Q: The target is 4-hydroxy-4-methyl-2-oxoglutarate aldolase from bacteria.

Target sequence: MYNFSVPDICDEFSDIQIGDLFLNSYGSKNKFFGQIHTAKCEHSNSIVKELVNEHGEGKVLLIEHAGSELCSMVGDQIAQKAYENKWNGILTNGCIRDVEIIQNIDMGVYAQNTYPKKTDKSVGIGKKDVPIKLGSVEINPGDWIYIDSNGWIISKKKLEL

Starting minibinder: MLKEKYNYGSVYLEDKEGNEYWAKFESKDKPTVYLLNGDGKELLSIEVDEDYLTKEEILEYSKEVLKEKGLSIEDFKIIFNTTEPVYIED

This is the structural model for those sequences.
Amino acid sequence: MYNFSVPDICDEFSDIQIGDLFLNSYGSKNKFFGQIHTAKCEHSNSIVKELVNEHGEGKVLLIEHAGSELCSMVGDQIAQKAYENKWNGILTNGCIRDVEIIQNIDMGVYAQNTYPKKTDKSVGIGKKDVPIKLGSVEINPGDWIYIDSNGWIISKKKLEL
Amino acid sequence: MLKEKYNYGSVYLEDKEGNEYWAKFESKDKPTVYLLNGDGKELLSIEVDEDYLTKEEILEYSKEVLKEKGLSIEDFKIIFNTTEPVYIED
Repeated sequence: MYNFSVPDICDEFSDIQIGDLFLNSYGSKNKFFGQIHTAKCEHSNSIVKELVNEHGEGKVLLIEHAGSELCSMVGDQIAQKAYENKWNGILTNGCIRDVEIIQNIDMGVYAQNTYPKKTDKSVGIGKKDVPIKLGSVEINPGDWIYIDSNGWIISKKKLEL
Repeated sequence: MLKEKYNYGSVYLEDKEGNEYWAKFESKDKPTVYLLNGDGKELLSIEVDEDYLTKEEILEYSKEVLKEKGLSIEDFKIIFNTTEPVYIED
């Protein structure tokens, strides 16, 4: 359905940020775009669970794992709930788990790597709708992401393609 | 003195059996504190008079909505989730 190419966007548009964090595709969709909602998690991913319970049609959830303790930000239940609530995708600099299940969910899921242990939801602070940083790219709620197998870009405006 | 206040804040709650709840303050249309179950379904809500609340105020309203359902905050694991704060003169 989508007719864009991230390389073509990079060739044609100069008012964009290009993602410098290498991400792997784990969901069944590797190309999508949408208006960004943000989460920033030092440890607990309870804010991510809260967000995916909300209607997300047309939106992409970007999760900054800001803490240093290895854990998974997203598992099969979160990904499934996001799909049920019509989120176009989830993207994180953190880790995920249950990848054999997630690969069959008809949604986009990008992450830096896998890790089998979930967060301790009773510890740390989560934030939503705040600026986040993925790699060197600073991202504000309401920005737009375009992503495919070649990489990802951030735009302050929906691109006219 | 400026106080740190929020137009959104939620308290994540998990009981000993693993049941999950959120007590959520949100001031979109009308400032309201909600109690939600683990699927995000509203169990009850109360309107409040202020568009911005401190963390302590959000926690106190969270106790109130739990009490209305016969639940006690002492029985839960608790974490506080926020948005970007504002700083408002008291």

A: All structures and binding effects here are computational predictions, not experimental measurements.

Q: What does Y12R+W22Y+N81L+T82I do?

A: It scores far below the starting design, our reference, and has no reliable pose. These binder strand positions normally touch the target: Y12 at S46 and K121, W22 at K49 and E50, and N81 and T82 along the G126 strand. No single mutation can be blamed.

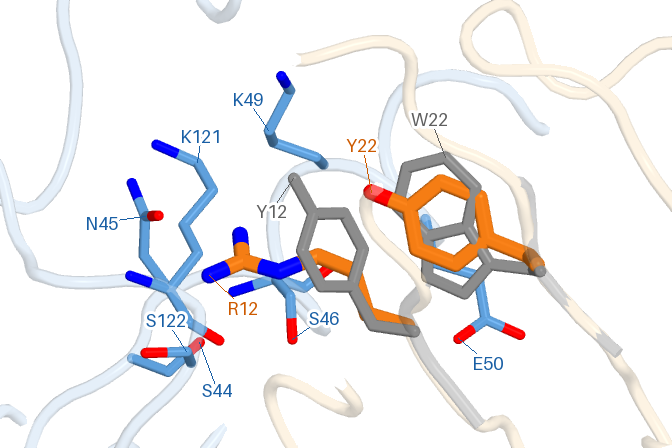
W22Y and Y12R overlaid on the reference pose near target S46, K49, E50 and K121, with old side chains gray, new ones orange and target residues blue. The close-ups each come from a single predicted structure, whose polar contacts are dashed; only those that persist from model to model count as bonds in the text.

Q: And V33I+S62T+I79K+T82G?

A: The modelled interface deteriorates. Binder positions 33 (strand) and 62 (helix) make no steady target contact. K79 gains a hydrogen bond to target G124's backbone and binder E84 a salt bridge to target K127, but G82 loses the backbone bond to target G126, and W22 its bond to target E50. Glycine's flexibility may loosen the strand pairing.

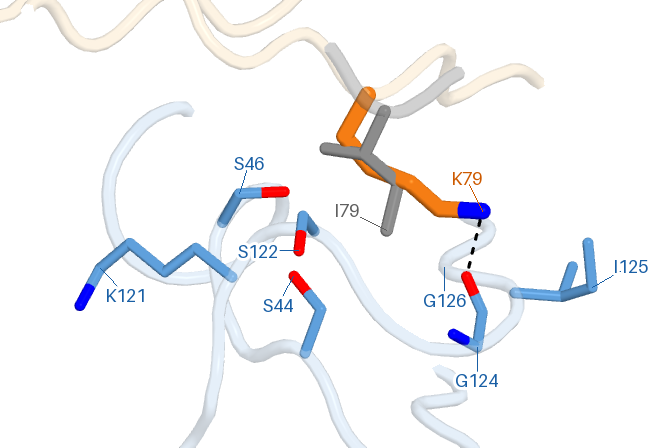
I79K beside target S122, G124 and I125.

Q: What about T82I alone?

A: It scores below the reference. Isoleucine keeps the backbone bonds to target G126 and K128 and adds packing against I125 and K127, while binder I79 trades target G124 for K121. These contacts do not clearly explain the drop.

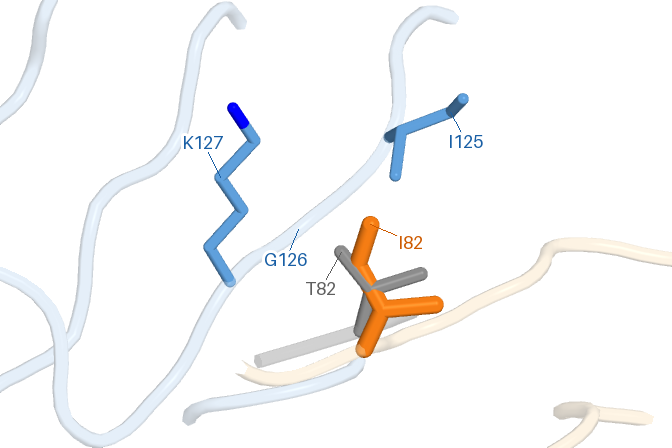
T82I beside target I125, G126 and K127.

Q: How does N81I fare?

A: The modelled interface deteriorates sharply, leaving no dependable pose. The binder's asparagine rests against target I47 and hydrogen-bonds to S46 and the G126 backbone. Isoleucine's side chain cannot form those bonds, suggesting that this spot needs a polar group.

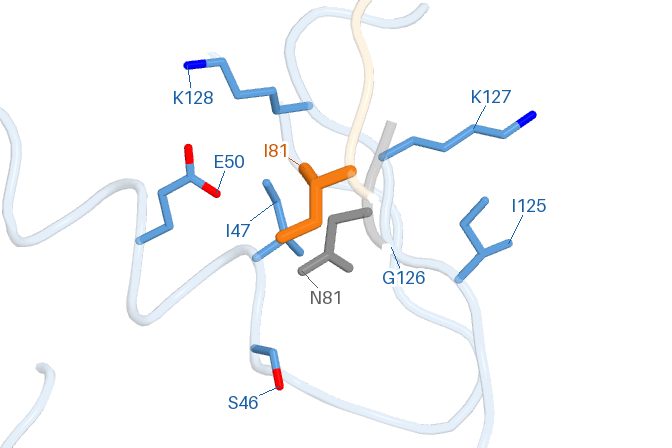
N81I near target S46, I47 and G126.

Q: What happens with E26Y?

A: This candidate falls far below the reference, its placement uncertain. Binder E26, on the same strand as W22, has no steady target contact, so lost contacts cannot account for this.

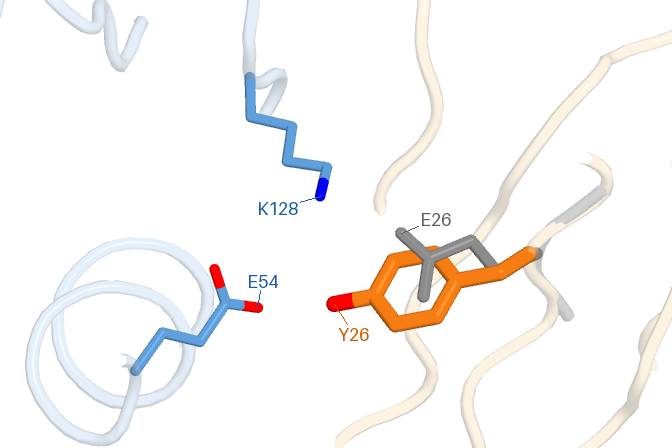
E26Y overlaid on the reference pose near target E54 and K128.

Q: And Y8G+E20K+K24Q+N81D?

A: It scores far below the reference, with no trustworthy pose. Glycine removes binder Y8's ring from target K128 and its hydrogen bond to E50. The E20 and K24 mutations remove the charges that pair with target K49 and E54, and aspartate lacks N81's hydrogen-bond donor. Any of these could contribute.

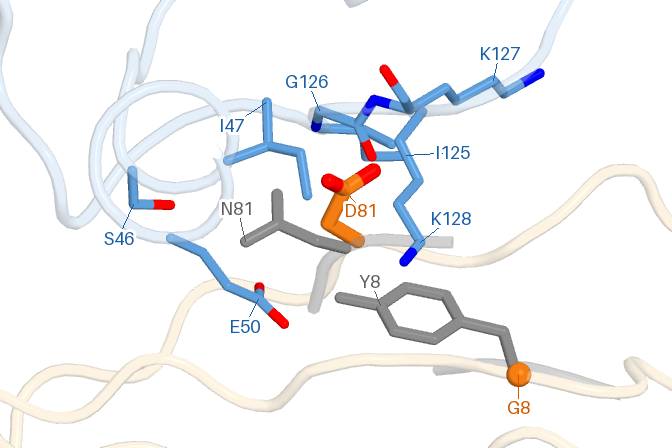
N81D and Y8G overlaid on the reference pose near target S46, E50, G126 and K128.

Q: What does K24D+D39E+F80Y+E84N give?

A: The modelled interface deteriorates severely, and no pose is convincing. K24D would turn a salt bridge with target E54 into repulsion, a plausible but unisolated cause. In the reference, binder loop residues D39 and E84 contact target K81 and V130 respectively, while F80 only grazes target I125 and G126.

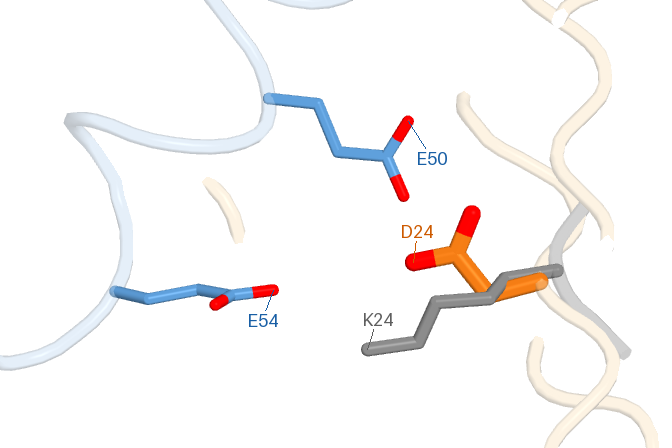
K24D overlaid on the reference pose near target E50 and E54.

Q: How about S10T+E20R+D39R+G40R?

A: It lands far below the reference, without a settled pose. Arginines replace the acids that pair with target K49 and K81, so repulsion is a reasonable suspect. The candidate also alters binder S10, which hydrogen-bonds to target E50, and G40, in a loop skimming target N53.

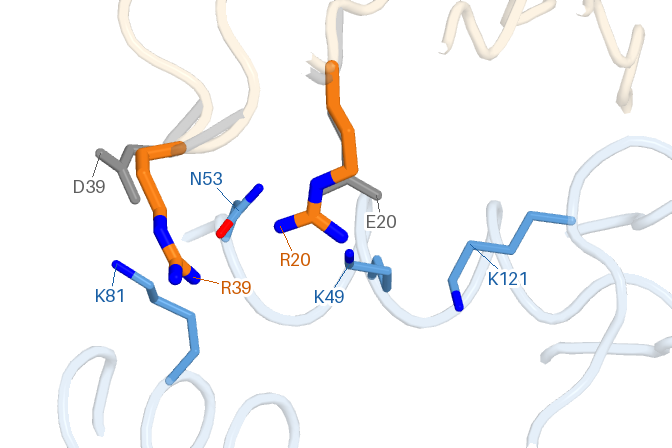
E20R and D39R overlaid on the reference pose near target K49 and K81.

Q: What comes of W22F+D39E?

A: The modelled interface improves, and this becomes the reference. Phenylalanine still lies against target K49 and E50, though without tryptophan's hydrogen bond, and glutamate preserves the salt bridge to target K81. Binder I79 also reaches target S44. A smaller ring may fit this helix better, but neither mutation is isolated.

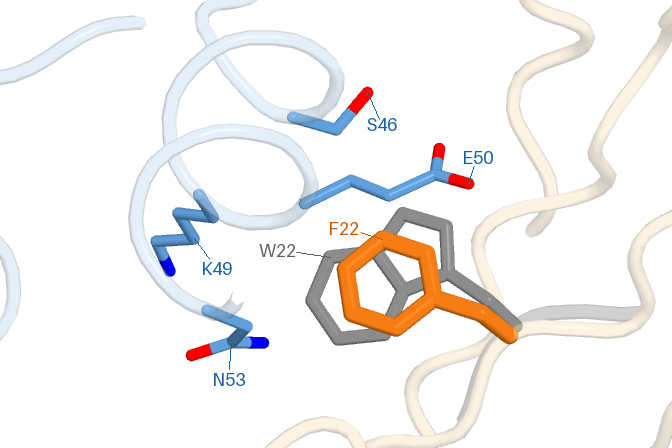
W22F beside target S46, K49, E50 and N53.

Q: And Y12D+F22K+T82D+T83G?

A: It scores far below the reference and cannot be placed reliably. The binder loses its rings against target S46, K49 and E50, and loop residue T83's side chain against K128. Aspartate also tends to suit strands poorly, which might disturb the pairing at position 82.

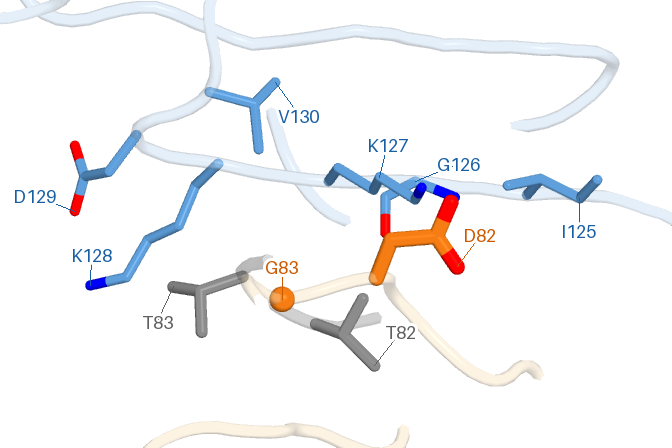
T82D and T83G overlaid on the reference pose near target G126, K127 and K128.

Q: What does T82S do?

A: It scores above the reference and takes its place. Serine retains the backbone bonds to target G126 and K128, while binder E84 leaves target V130 for a salt bridge with K127. That new charge pairing may help.

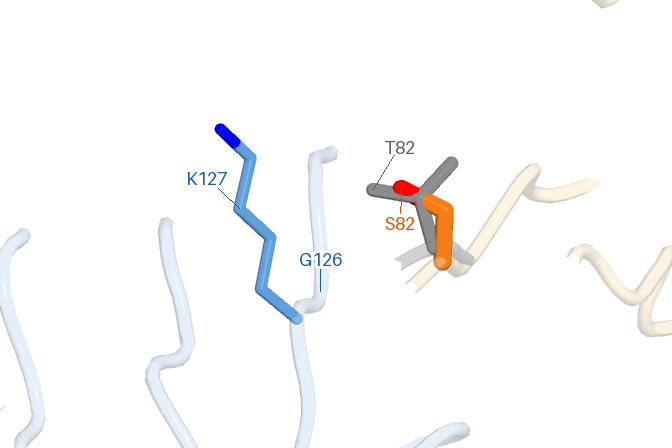
T82S beside target G126 and K127.

Q: How does K77R+F80H turn out?

A: The modelled interface deteriorates greatly, with no credible pose. Both binder strand residues only brush the target, K77 at K121 and F80 along G124 to G126, so contacts explain little. Polar histidine might support the strand less well than phenylalanine.

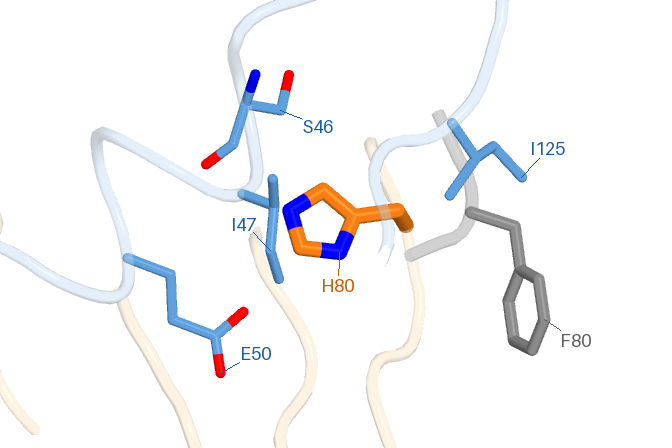
F80H near target S46, I47, E50 and I125.

Q: What about Y12F+E39D+I79G+S82I?

A: It scores above the reference and is carried forward. F12 touches target K121 as well as S46, D39 keeps the bridge to target K81, and G79 gives up most of isoleucine's packing. I82 lies against target I125 and K127, its backbone bonds intact. Binder Y8 gains packing on target I47 and E50, and F22 on S46, though E84's salt bridge and T83's packing go.

Since I82 alone scored below threonine earlier, its effect may depend on its neighbours. Perhaps removing bulk at 79 lets the sheet settle against the target helix, but no mutation earns separate credit.

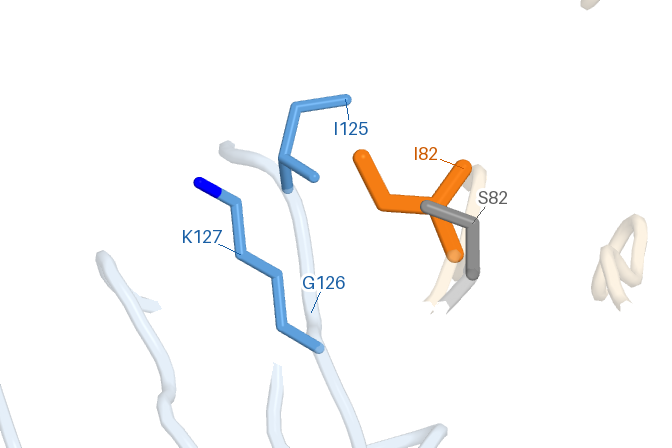
S82I beside target I125, G126 and K127.

Q: And E26R+T83Y?

A: The modelled interface deteriorates markedly. R26 removes a like-charge approach to target E54 but makes no steady contact. Y83 leans on target K128 and D129, replacing threonine's hydrogen bond to the K128 backbone. Binder N81 gains a bond to target I47's backbone, but Y8 and F22 lose their recently added packing, suggesting a shifted fit.

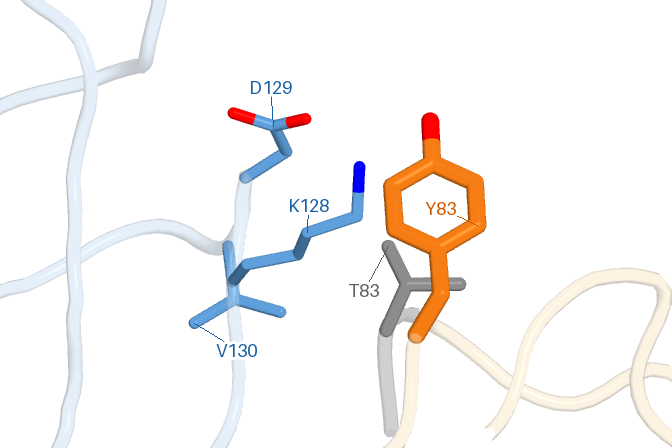
T83Y beside target K128, D129 and V130.

Q: What does F80Y do?

A: It scores about level with the reference, which stays. Both residues bond to target G126 through the backbone, so the added hydroxyl appears to matter little.

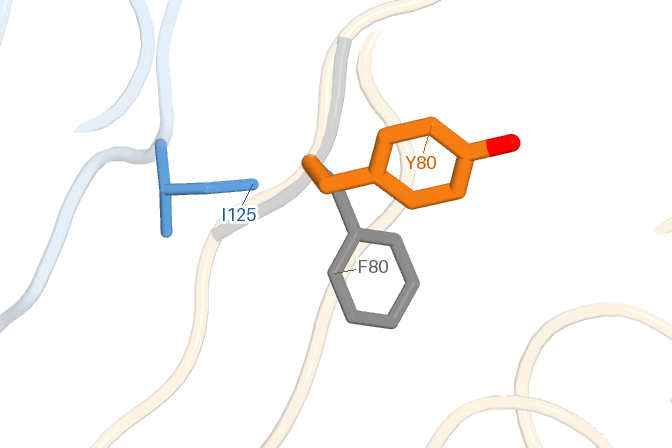
F80Y beside target I125.

Q: Which design comes out best?

A: The Y12F+E39D+I79G+S82I candidate, which has a confidently predicted interface and scores far above the start. Its net mutations are Y12F+W22F+I79G+T82I.

Final sequence: MLKEKYNYGSVFLEDKEGNEYFAKFESKDKPTVYLLNGDGKELLSIEVDEDYLTKEEILEYSKEVLKEKGLSIEDFKIGFNITEPVYIED

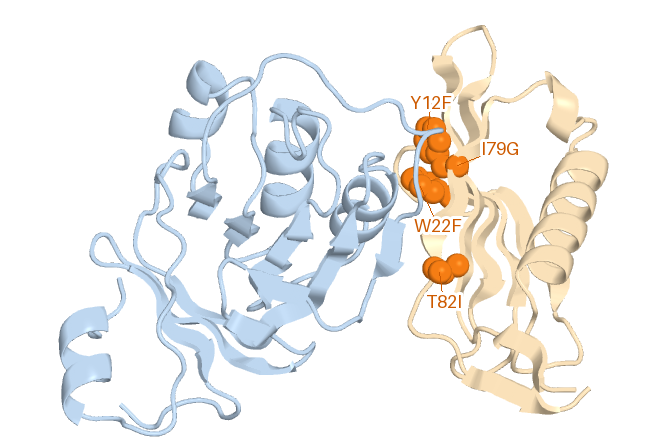
The final complex, with the target pale blue, the binder pale orange and side chains differing from the start as orange spheres.

Q: What does this target want from a binder?

A: The predictions favor a strand at binder positions 80 to 82 that pairs with the backbone of target G126 to K128. Asparagine at 81 supplies hydrogen bonds to target S46 and G126. Position 80 accepts phenylalanine or tyrosine, while 82 suits serine or, in the design with G79, isoleucine.

Against the target helix, they favor aromatic rings at binder positions 8, 12 and 22, with Y8 and S10 hydrogen-bonding to target E50. Around these sit complementary charges: binder E20 for target K49, binder K24 for target E54, and an acid at binder 39 for target K81.

They disfavor a hydrophobic side chain at 81 and tyrosine at 26. Reversing the paired charges, stripping away the rings and enlarging T83 also look unfavorable, though that evidence comes only from combined mutations.